The chemical problem at this site on the gammaproteobacterial ribosomal silencing factor RsfS is that greasy and charged groups sit side by side. A largely helical patch mixes aromatic rings with arginine, lysine and glutamate, so a binder has to cover the rings without cutting the charges off from water or a polar partner.

The target sequence is: MDASKQTDTIIEILEENKASDITKIDVQHLTSTVDFMVIANGTSTRHIKALSEIVLRESKKIKITSIGIEGEDGSDWILIDFQDFLVHLMIPRIREFYNIEKLWQFNSMENKKISE

The starting binder, an antibody Fv, is: VH: QVQLVESGGGVVRPGRSLRLSCAASGFTISSYQMNWVRQAPGKGLEWVAYILPKPSYKYYRDSVKGRFTISRDDSKNTLYLQMNSLRTEDTAVYYCARIGTVYLGFGEAQIGMDVWGLGTTVTVSS VL: DIVMTQSPLSLSVTPGEPASISCRSSQSLLGPNGLTYLDWYLQKPGHSPQLLIYLVSNRLSGVPDRFSGSGSGTEYTLKISRVEAEDVGVYYCMQRSPGASTFGQGTKLEIK

Co-folded model of the target and the binder:
């Protein structure tokens, strides 16, 4: 299963478990380490922890293996590393603070400053 | 020319209120994270509060939470700090400061406080 | 709150000699976006603070290249390769992770 399809499957799991504002970003042109990033909101630190546990459990059943997770219990941000894509689970205030989409806003927007 | 100018400091007794203003010129404050930082006489820097651009989430240091309110008026391009129930330990020079932005690679990133005002002095004494 | 601990709290340096200031955080300052939210400031006597280094190692425009920052995780260092008279003041590290921002205690740099 390719990285894009794996990513879509993880998004479905997140949607089924009430994650919100789910964004998929294609970063293949911007970095060589991962192909996609998924960013999703949970309503609380407990909810993003629950989402992370569900994602890890359900992805393992379908042979999508994580290689790492960052963000401890009580964290307002959790990062799951699936090798070819990353999953960021955040509380809305924290997502706005880091503004991760603006850093990686390469595609259809006017983000072409690399070319100078 | 980018500039921040604080005003509204003064001498007050404990329990009273003051409102600090920070007028911005050369940039639009609603586009930036804005901060209040204070410095007690002979002491180090102490962060007080910030407000994010949009949505305008606010954050406070614990010792001022519930007493101080950060806000901004976009039509006047001015940041405010409403300080209620002032205590002697609130005595300090109060600076407003902007979190700047820069392009890093292919996107925009926030940097540290790149623009500071000159400060306004608040003295709380009996 | 994230505690920031600076060392040393005071330096007396001969002009032309290097200086090094350490900063330790009580937890990682790495954000989910891959950026580490640690900055360095200088407050010259009688002046407002000024930003020197942002995001660990990036010099703000106009800051001399004798200033450099490094570190990761919970340990950070500001170095001045050759101290000049204009470098006198108090140096602060600051973390600006979400939630409360915190400064270190400051390191006073003086010229011998």
């Amino acid at each position: 299963m390719d990285a894009s399809k794996q990513t879509d499957t993880i998004i479905e799991i997140l949607e089924e478990n009430k994650a919100s504002d789910i964004t998929k970003i294609d970063v293949q042109h911007l970095t060589s380490t991962v192909d996609f990033m998924v960013i999703a909101n949970g309503t609380s630190t407990r909810h993003i922890k629950a989402l992370s546990e569900i994602v890890l459990r359900e992805s393992k059943k379908i042979k999508i293996t994580s290689i790492g997770i960052e963000g401890e219990d009580g964290s307002d941000w959790i990062l799951i590393d699936f090798q070819d894509f990353l999953v960021h689970l955040m509380i809305p205030r924290i997502r706005e603070f880091y503004n991760i989409e603006k850093l990686w806003q390469f595609n259809s927007m006017e983000n072409k400053k690399i070319s100078e | 020319q980018v500039q921040l100018v604080e005003s509204g400091g003064g001498v007050v007794r404990p329990g009273r209120s003051l409102r600090l203003s920070c007028a911005a010129s050369g940039f639009t404050i609603s586009s930036y994270q804005m901060n209040w930082v204070r410095q007690a006489p002979g002491k180090g820097l102490e962060w007080v509060a910030y407000i994010l651009p949009k949505p305008s989430y606010k954050y406070y240091r614990d010792s001022v939470k519930g007493r101080f309110t950060i806000s901004r008026d976009d039509s006047k391009n001015t940041l405010y700090l409403q300080m209620n129930s002032l205590r002697t330990e609130d005595t300090a020079v109060y600076y407003c400061a902007r979190i700047g932005t820069v392009y890093l690679g292919f996107g925009e990133a926030q940097i540290g406080m790149d623009v500071w005002g000159l400060g306004t002095t608040v003295t709380v004494s009996s | 709150d994230i505690v920031m601990t600076q060392s040393p709290l005071s330096l007396s340096v001969t002009p032309g000699e290097p200086a090094s200031i350490s900063c330790r955080s009580s937890q990682s300052l790495l954000g989910p976006n891959g950026l580490t939210y640690l900055d360095w400031y200088l407050q010259k006597p009688g002046h407002s603070p000024q930003l020197l280094i942002y995001l660990v190692s990036n010099r703000l425009s106009g800051v001399p290249d004798r200033f450099s920052g490094s570190g990761s995780g919970t340990e950070y260092t500001l170095k001045i390769s050759r101290v000049e008279a204009e470098d006198v003041g108090v140096y602060y590290c600051m973390q600006r992770s979400p939630g409360a921002s915190t400064f270190g205690q400051g390191t006073k740099l003086e010229i011998k």

Every structure and binding effect described here is computed, with nothing measured at the bench. Residues are numbered sequentially along each chain, without an antibody numbering scheme. Each design is built on the best so far, the working design, and compared with it.

## Design 1: light-chain Pro32Ala

Light-chain Pro32, in CDR-L1, rests against target Trp77, Met90 and Tyr98. From what the model says, Pro32Ala likely diminishes binding.

No reliable pose emerges, so there are no new contacts to inspect. Proline both supplies a nonpolar ring and restrains the backbone, and alanine may fall short on either job. The starting Fv remains the working design.

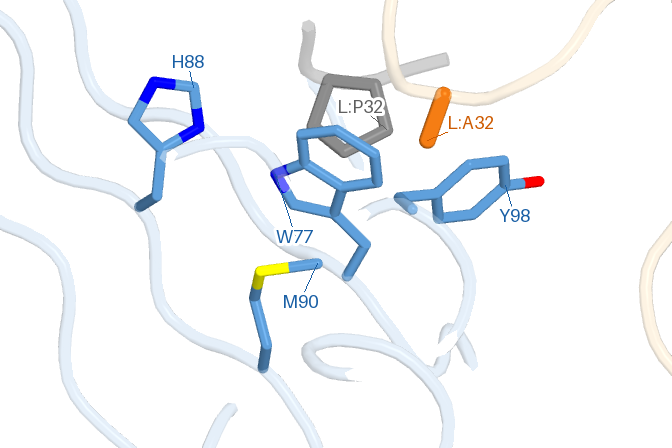
Light-chain Pro32Ala, with the old side chain gray, the new one orange, and target Trp77, His88, Met90 and Tyr98 blue. Throughout, dashed lines are the polar contacts of just the one model drawn; the text follows the consensus of the predictions, so the two can differ.

## Design 2: heavy-chain Glu108Asp

In CDR-H3, heavy-chain Glu108 holds target Lys102 through a salt bridge and a hydrogen bond between their backbones. For Glu108Asp, the predicted direction of binding is downward.

The model cannot place this variant with confidence. Aspartate keeps the charge but is a methylene shorter, which suggests that reach matters here. Glu108 stays.

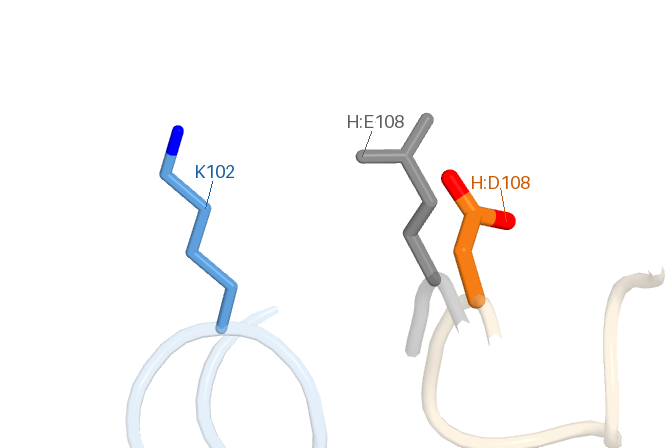
Heavy-chain Glu108Asp beside target Lys102.

## Design 3: heavy-chain Phe106Tyr

Heavy-chain Phe106, also in CDR-H3, lies against target Leu30. With Phe106Tyr, predicted binding improves.

The tyrosine keeps that contact and also reaches target Leu103 and Trp104. The broader packing is a plausible reason, and the hydroxyl may suit a partly exposed spot. Tyr106 joins the working design.

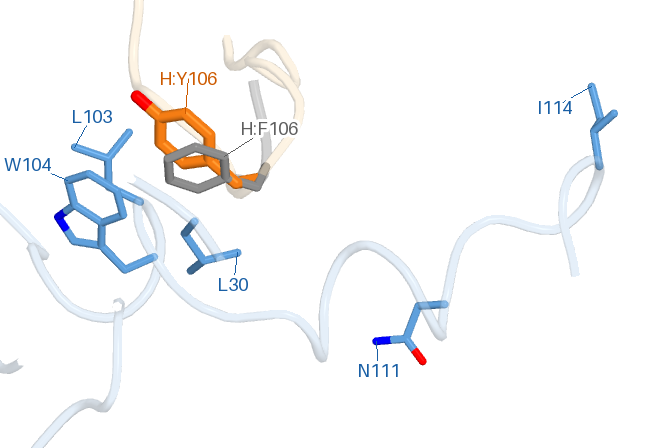
Heavy-chain Phe106Tyr with target Leu30, Leu103, Trp104, Asn111 and Ile114.

## Design 4: heavy-chain Tyr57Asn + light-chain Asn33Ser

Heavy-chain Tyr57, in CDR-H2, covers target Pro92, Arg93 and Glu96. Light-chain Asn33, in CDR-L1, touches target Ile100 and hydrogen-bonds to the backbone of target Tyr98. Together, the substitutions are predicted to weaken binding.

There is no trustworthy pose to read. Both side chains shrink, so lost packing or a lost hydrogen bond could be responsible, but this pair cannot tell us which. Neither is kept.

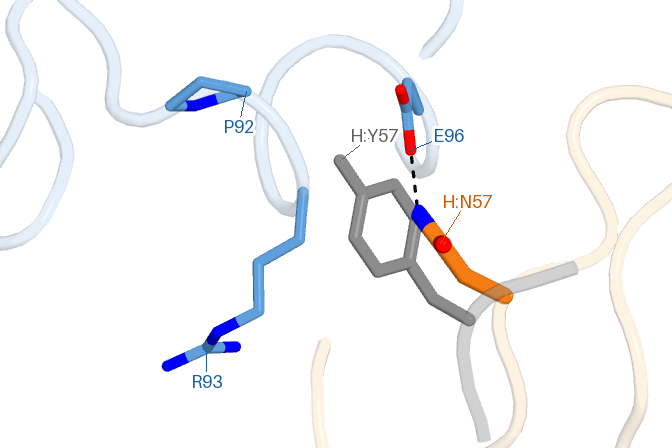
Heavy-chain Tyr57Asn with target Pro92, Arg93 and Glu96.

## Design 5: heavy-chain Tyr103Lys + Glu108Ile

Both positions are in CDR-H3, where Tyr103 contacts target Met109 and Glu108 pairs with target Lys102. In this variant, interaction with the target is expected to be disfavoured.

The bound geometry is uncertain. Isoleucine cannot form a salt bridge, and together with the aspartate result that hints at a need for glutamate, although Tyr103Lys may contribute too. Both substitutions are dropped.

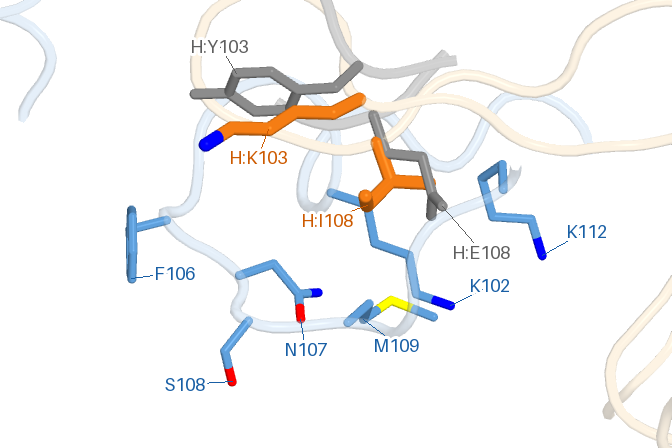
Heavy-chain Tyr103Lys + Glu108Ile with target residues including Lys102, Phe106, Met109 and Lys112.

## Design 6: heavy-chain Gly105Ala + light-chain Gly31Glu

Heavy-chain Gly105, in CDR-H3, has no consistent target contact, while light-chain Gly31, in CDR-L1, only grazes target Tyr98. Put simply, the model has this variant sticking about as tightly as before.

The pose does move. Ala105 brushes target Asn111, and Glu31 lies against target Trp77 and Tyr98, hydrogen-bonding to the latter. Target Arg93 trades its hydrogen bond with heavy-chain Tyr59 for bonds with heavy-chain Tyr50 and the light-chain Pro98 backbone. Light-chain Asn33 gains target Trp77, but neighbouring Pro32 loses target Met90 and Tyr98. Gains and losses may simply cancel, and the working design is unchanged.

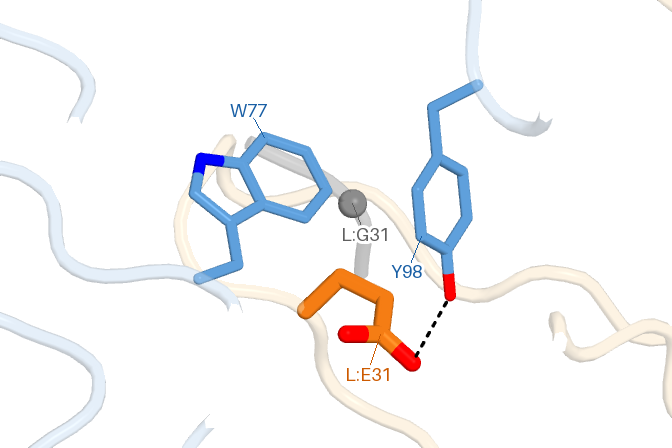
Light-chain Gly31Glu with target Trp77 and Tyr98.

## Design 7: light-chain Gly31Lys

The same glycine, with its faint contact to target Tyr98, now becomes lysine. From what the model says, Gly31Lys likely enhances binding by a large margin.

Lys31 settles against target Trp77 and Tyr98. Light-chain Asn33 also reaches that tryptophan, heavy-chain Gln33 meets target Phe97, and heavy-chain Tyr50 takes over from Tyr59 in hydrogen-bonding to target Arg93. Heavy-chain Tyr106 lets go of target Leu103 and Trp104.

Lysine's long hydrocarbon stem and positive tip both suit aromatic rings. Glutamate reaches the same rings without a net benefit, so charge may be the difference, especially with target Asp76 next to the tryptophan. That comparison is imperfect, because the glutamate came with another substitution. Lys31 is carried forward.

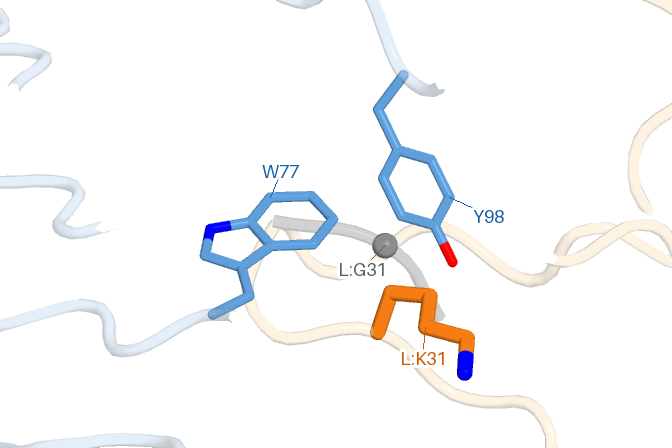
Light-chain Gly31Lys with target Trp77 and Tyr98.

## Design 8: heavy-chain Tyr57Trp + Tyr103Thr

Heavy-chain Tyr57 still spans target Pro92, Arg93 and Glu96, whereas heavy-chain Tyr103 now has no stable partner. In summary, predicted binding moves neither clearly up nor down.

Trp57 retains target Arg93 and Glu96 but misses Pro92, Thr103 stays unengaged, and heavy-chain Tyr106 adds a hydrogen bond to the backbone of target Leu30. Another aromatic ring seems able to do much the same job at position 57. Neither substitution is adopted.

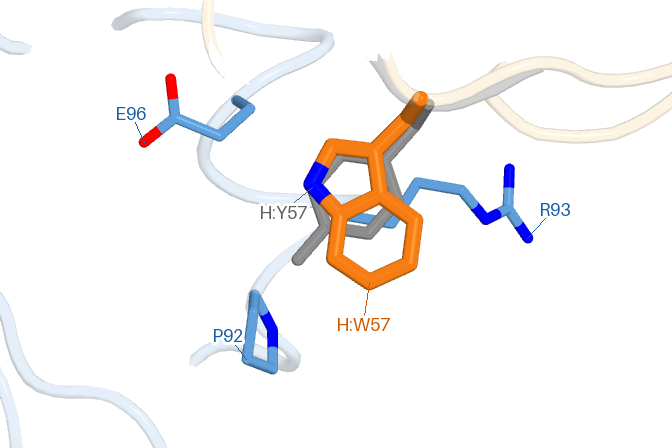
Heavy-chain Tyr57Trp with target Pro92, Arg93 and Glu96.

## Design 9: light-chain Asn33Ser

Light-chain Asn33 now leans on target Trp77, and this time it is changed alone. With Asn33Ser, modelled binding weakens sharply.

The Fv shifts, leaving the serine only skimming target Gln28 and His29. Heavy-chain Gln33 loses target Phe97, and heavy-chain Glu108 loses a backbone hydrogen bond with target Leu103. Asparagine probably helps seat CDR-L1, and through it the whole Fv, so it stays.

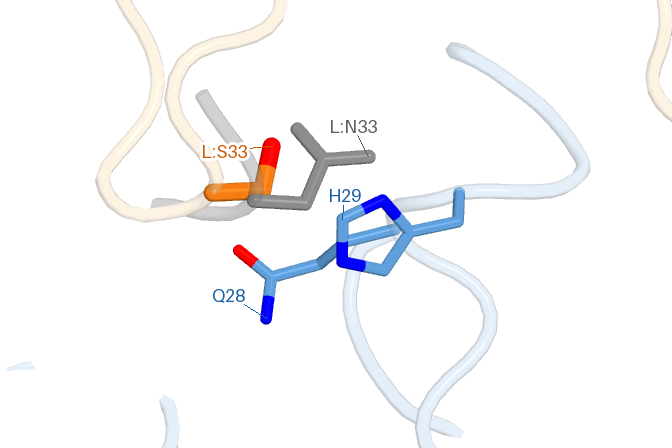
Light-chain Asn33Ser near target Gln28 and His29, with the old binder laid onto the new pose.

## Design 10: heavy-chain Lys54Ser + light-chain Gly99Asn

Heavy-chain Lys54, in CDR-H2, hydrogen-bonds through its backbone to target Glu96. Light-chain Gly99, in CDR-L3, scarcely reaches target Arg93. The pair is predicted to strengthen binding to the target.

Ser54 keeps the backbone bond and adds its hydroxyl as a partner for target Glu96, although heavy-chain Pro55 loses contact with that residue. Asn99 hydrogen-bonds to target Asp76 and Arg93. Short polar side chains appear well placed to satisfy these charges, but the credit cannot be divided between them. Both enter the working design.

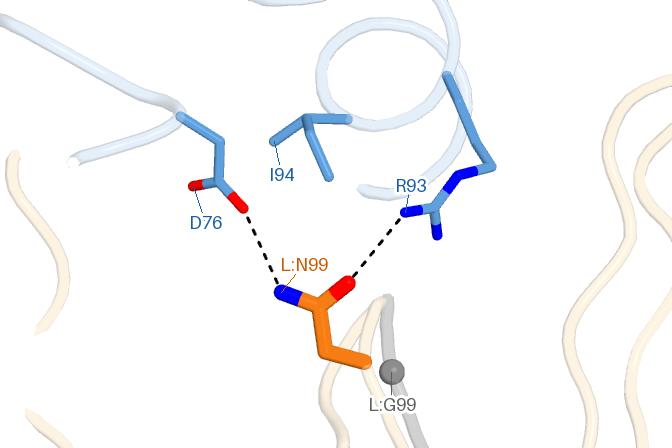
Light-chain Gly99Asn with target Asp76, Arg93 and Ile94.

## Design 11: heavy-chain Pro53Ser

Heavy-chain Pro53, in CDR-H2, makes only glancing contact with target Glu96. Under Pro53Ser, the interaction is expected to be essentially unaffected.

The serine's backbone hydrogen-bonds to that glutamate, and heavy-chain Tyr103 picks up target Phe106. The contacts alone do not explain the flat result, though losing proline's rigidity might offset them. Pro53 is retained.

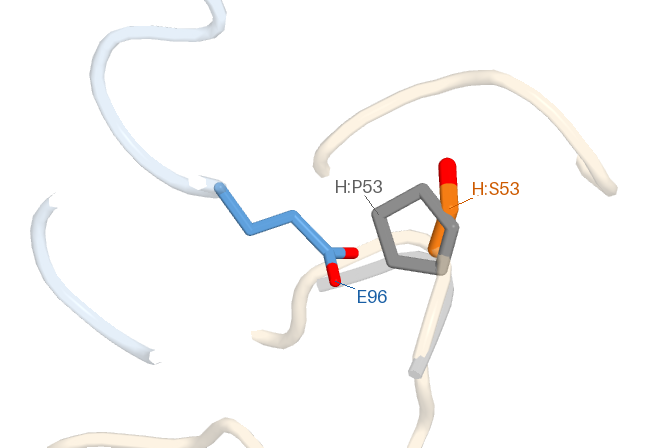
Heavy-chain Pro53Ser beside target Glu96.

## Design 12: heavy-chain Leu52Val + Tyr57Lys

In CDR-H2, Leu52 presses on target Glu96 and Phe97, and Tyr57 on target Pro92, Arg93 and Glu96. Put simply, these substitutions are predicted to make the binder stick far less tightly.

In an altered pose, Val52 hardly reaches target Phe97 and Lys57 only brushes target Glu96. Heavy-chain Pro55 regains that glutamate, but heavy-chain Ser54 loses its hydrogen bonds to it, and heavy-chain Tyr50 its bond to target Arg93. The original packing probably supports this polar network, though neither substitution is tested alone. Both are discarded.

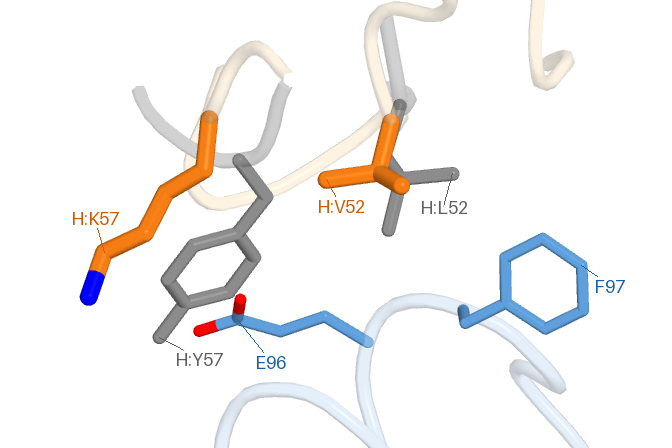
Heavy-chain Leu52Val + Tyr57Lys near target Glu96 and Phe97, with the old binder laid onto the new pose.

## Design 13: heavy-chain Tyr50Asp

Heavy-chain Tyr50, in CDR-H2, sits against target Phe97 and hydrogen-bonds to target Arg93. According to the model, Tyr50Asp likely diminishes binding.

Aspartate makes little contact with the phenylalanine and no bond to the arginine, while light-chain Arg96 now contacts target Phe97. An acid might look like a natural partner for arginine, but it is probably too short here and a poor neighbour for a nonpolar ring. Tyr50 stays.

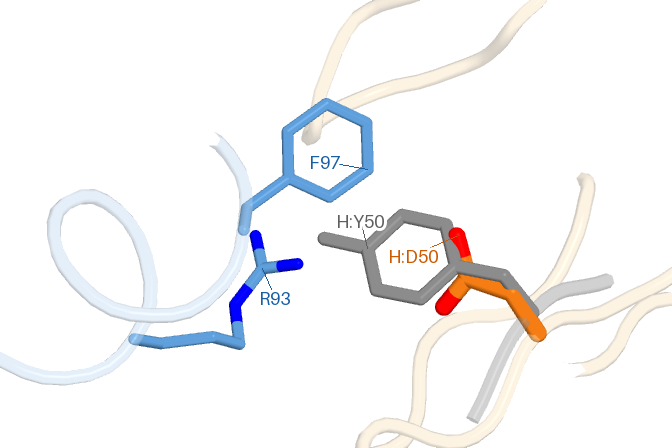
Heavy-chain Tyr50Asp with target Arg93 and Phe97.

## Design 14: heavy-chain Gln110Asn

Heavy-chain Gln110, in CDR-H3, lightly touches target Phe97, Tyr98 and Asn99. For Gln110Asn, the computed effect on binding has no clear direction.

Asparagine makes the same marginal contacts, suggesting that the extra methylene contributes little. The substitution is not carried forward.

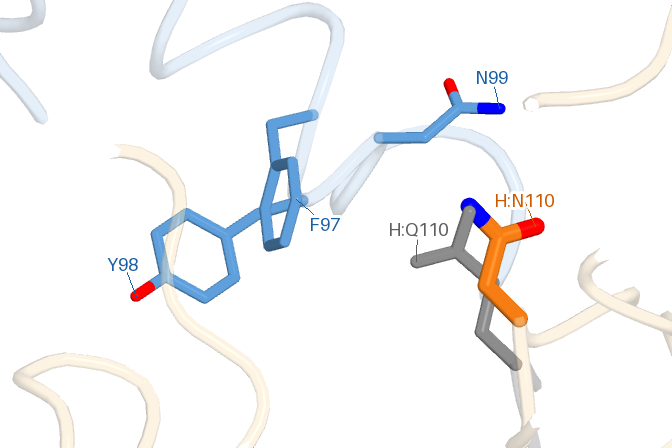
Heavy-chain Gln110Asn with target Phe97, Tyr98 and Asn99.

## What this target wants

The best overall is design 10, which carries heavy-chain Lys54Ser + Phe106Tyr and light-chain Gly31Lys + Gly99Asn. It is predicted to bind far better than the starting Fv, and its interface is modelled with confidence.

Its sequence is: VH: QVQLVESGGGVVRPGRSLRLSCAASGFTISSYQMNWVRQAPGKGLEWVAYILPSPSYKYYRDSVKGRFTISRDDSKNTLYLQMNSLRTEDTAVYYCARIGTVYLGYGEAQIGMDVWGLGTTVTVSS VL: DIVMTQSPLSLSVTPGEPASISCRSSQSLLKPNGLTYLDWYLQKPGHSPQLLIYLVSNRLSGVPDRFSGSGSGTEYTLKISRVEAEDVGVYYCMQRSPNASTFGQGTKLEIK

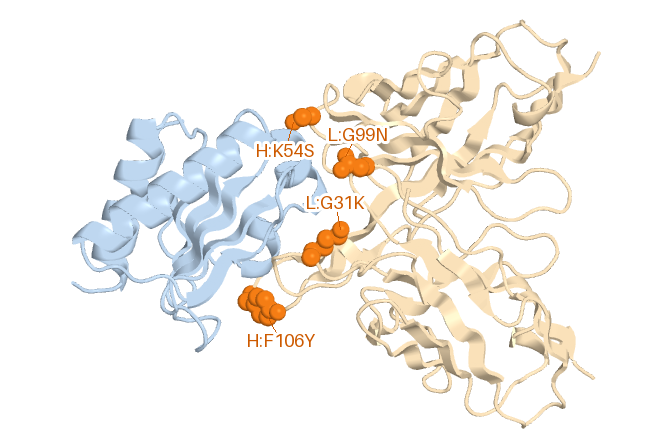
The whole final complex, with the target pale blue, the binder pale orange, and side chains that differ from the start as orange spheres.

The predictions favour close cover of the target's aromatic rings. Target Phe97 is surrounded by heavy-chain Gln33, Tyr50 and Leu52 and light-chain Pro98, while target Tyr98 meets light-chain Lys31, Tyr37 and Pro98. Against target Trp77, the preferred light-chain run is a long, positive lysine at 31, a rigid proline at 32 and an asparagine at 33.

Around that core, they favour polar partners with suitable reach: heavy-chain Ser54 for target Glu96, light-chain Asn99 for target Asp76 and Arg93, and heavy-chain Glu108 for target Lys102. Aromatic side chains suit the flanks, with tyrosine or tryptophan at heavy-chain 57 over target Arg93 and Glu96, and tyrosine at heavy-chain 106 against target Leu30 and Trp104.

They argue against shortening side chains that are already well engaged, even conservatively, and against swapping packed aromatic rings for charges that merely look complementary. Loosely engaged positions such as heavy-chain 53 and 110 tolerate the substitutions tried, but show no predicted gain from them.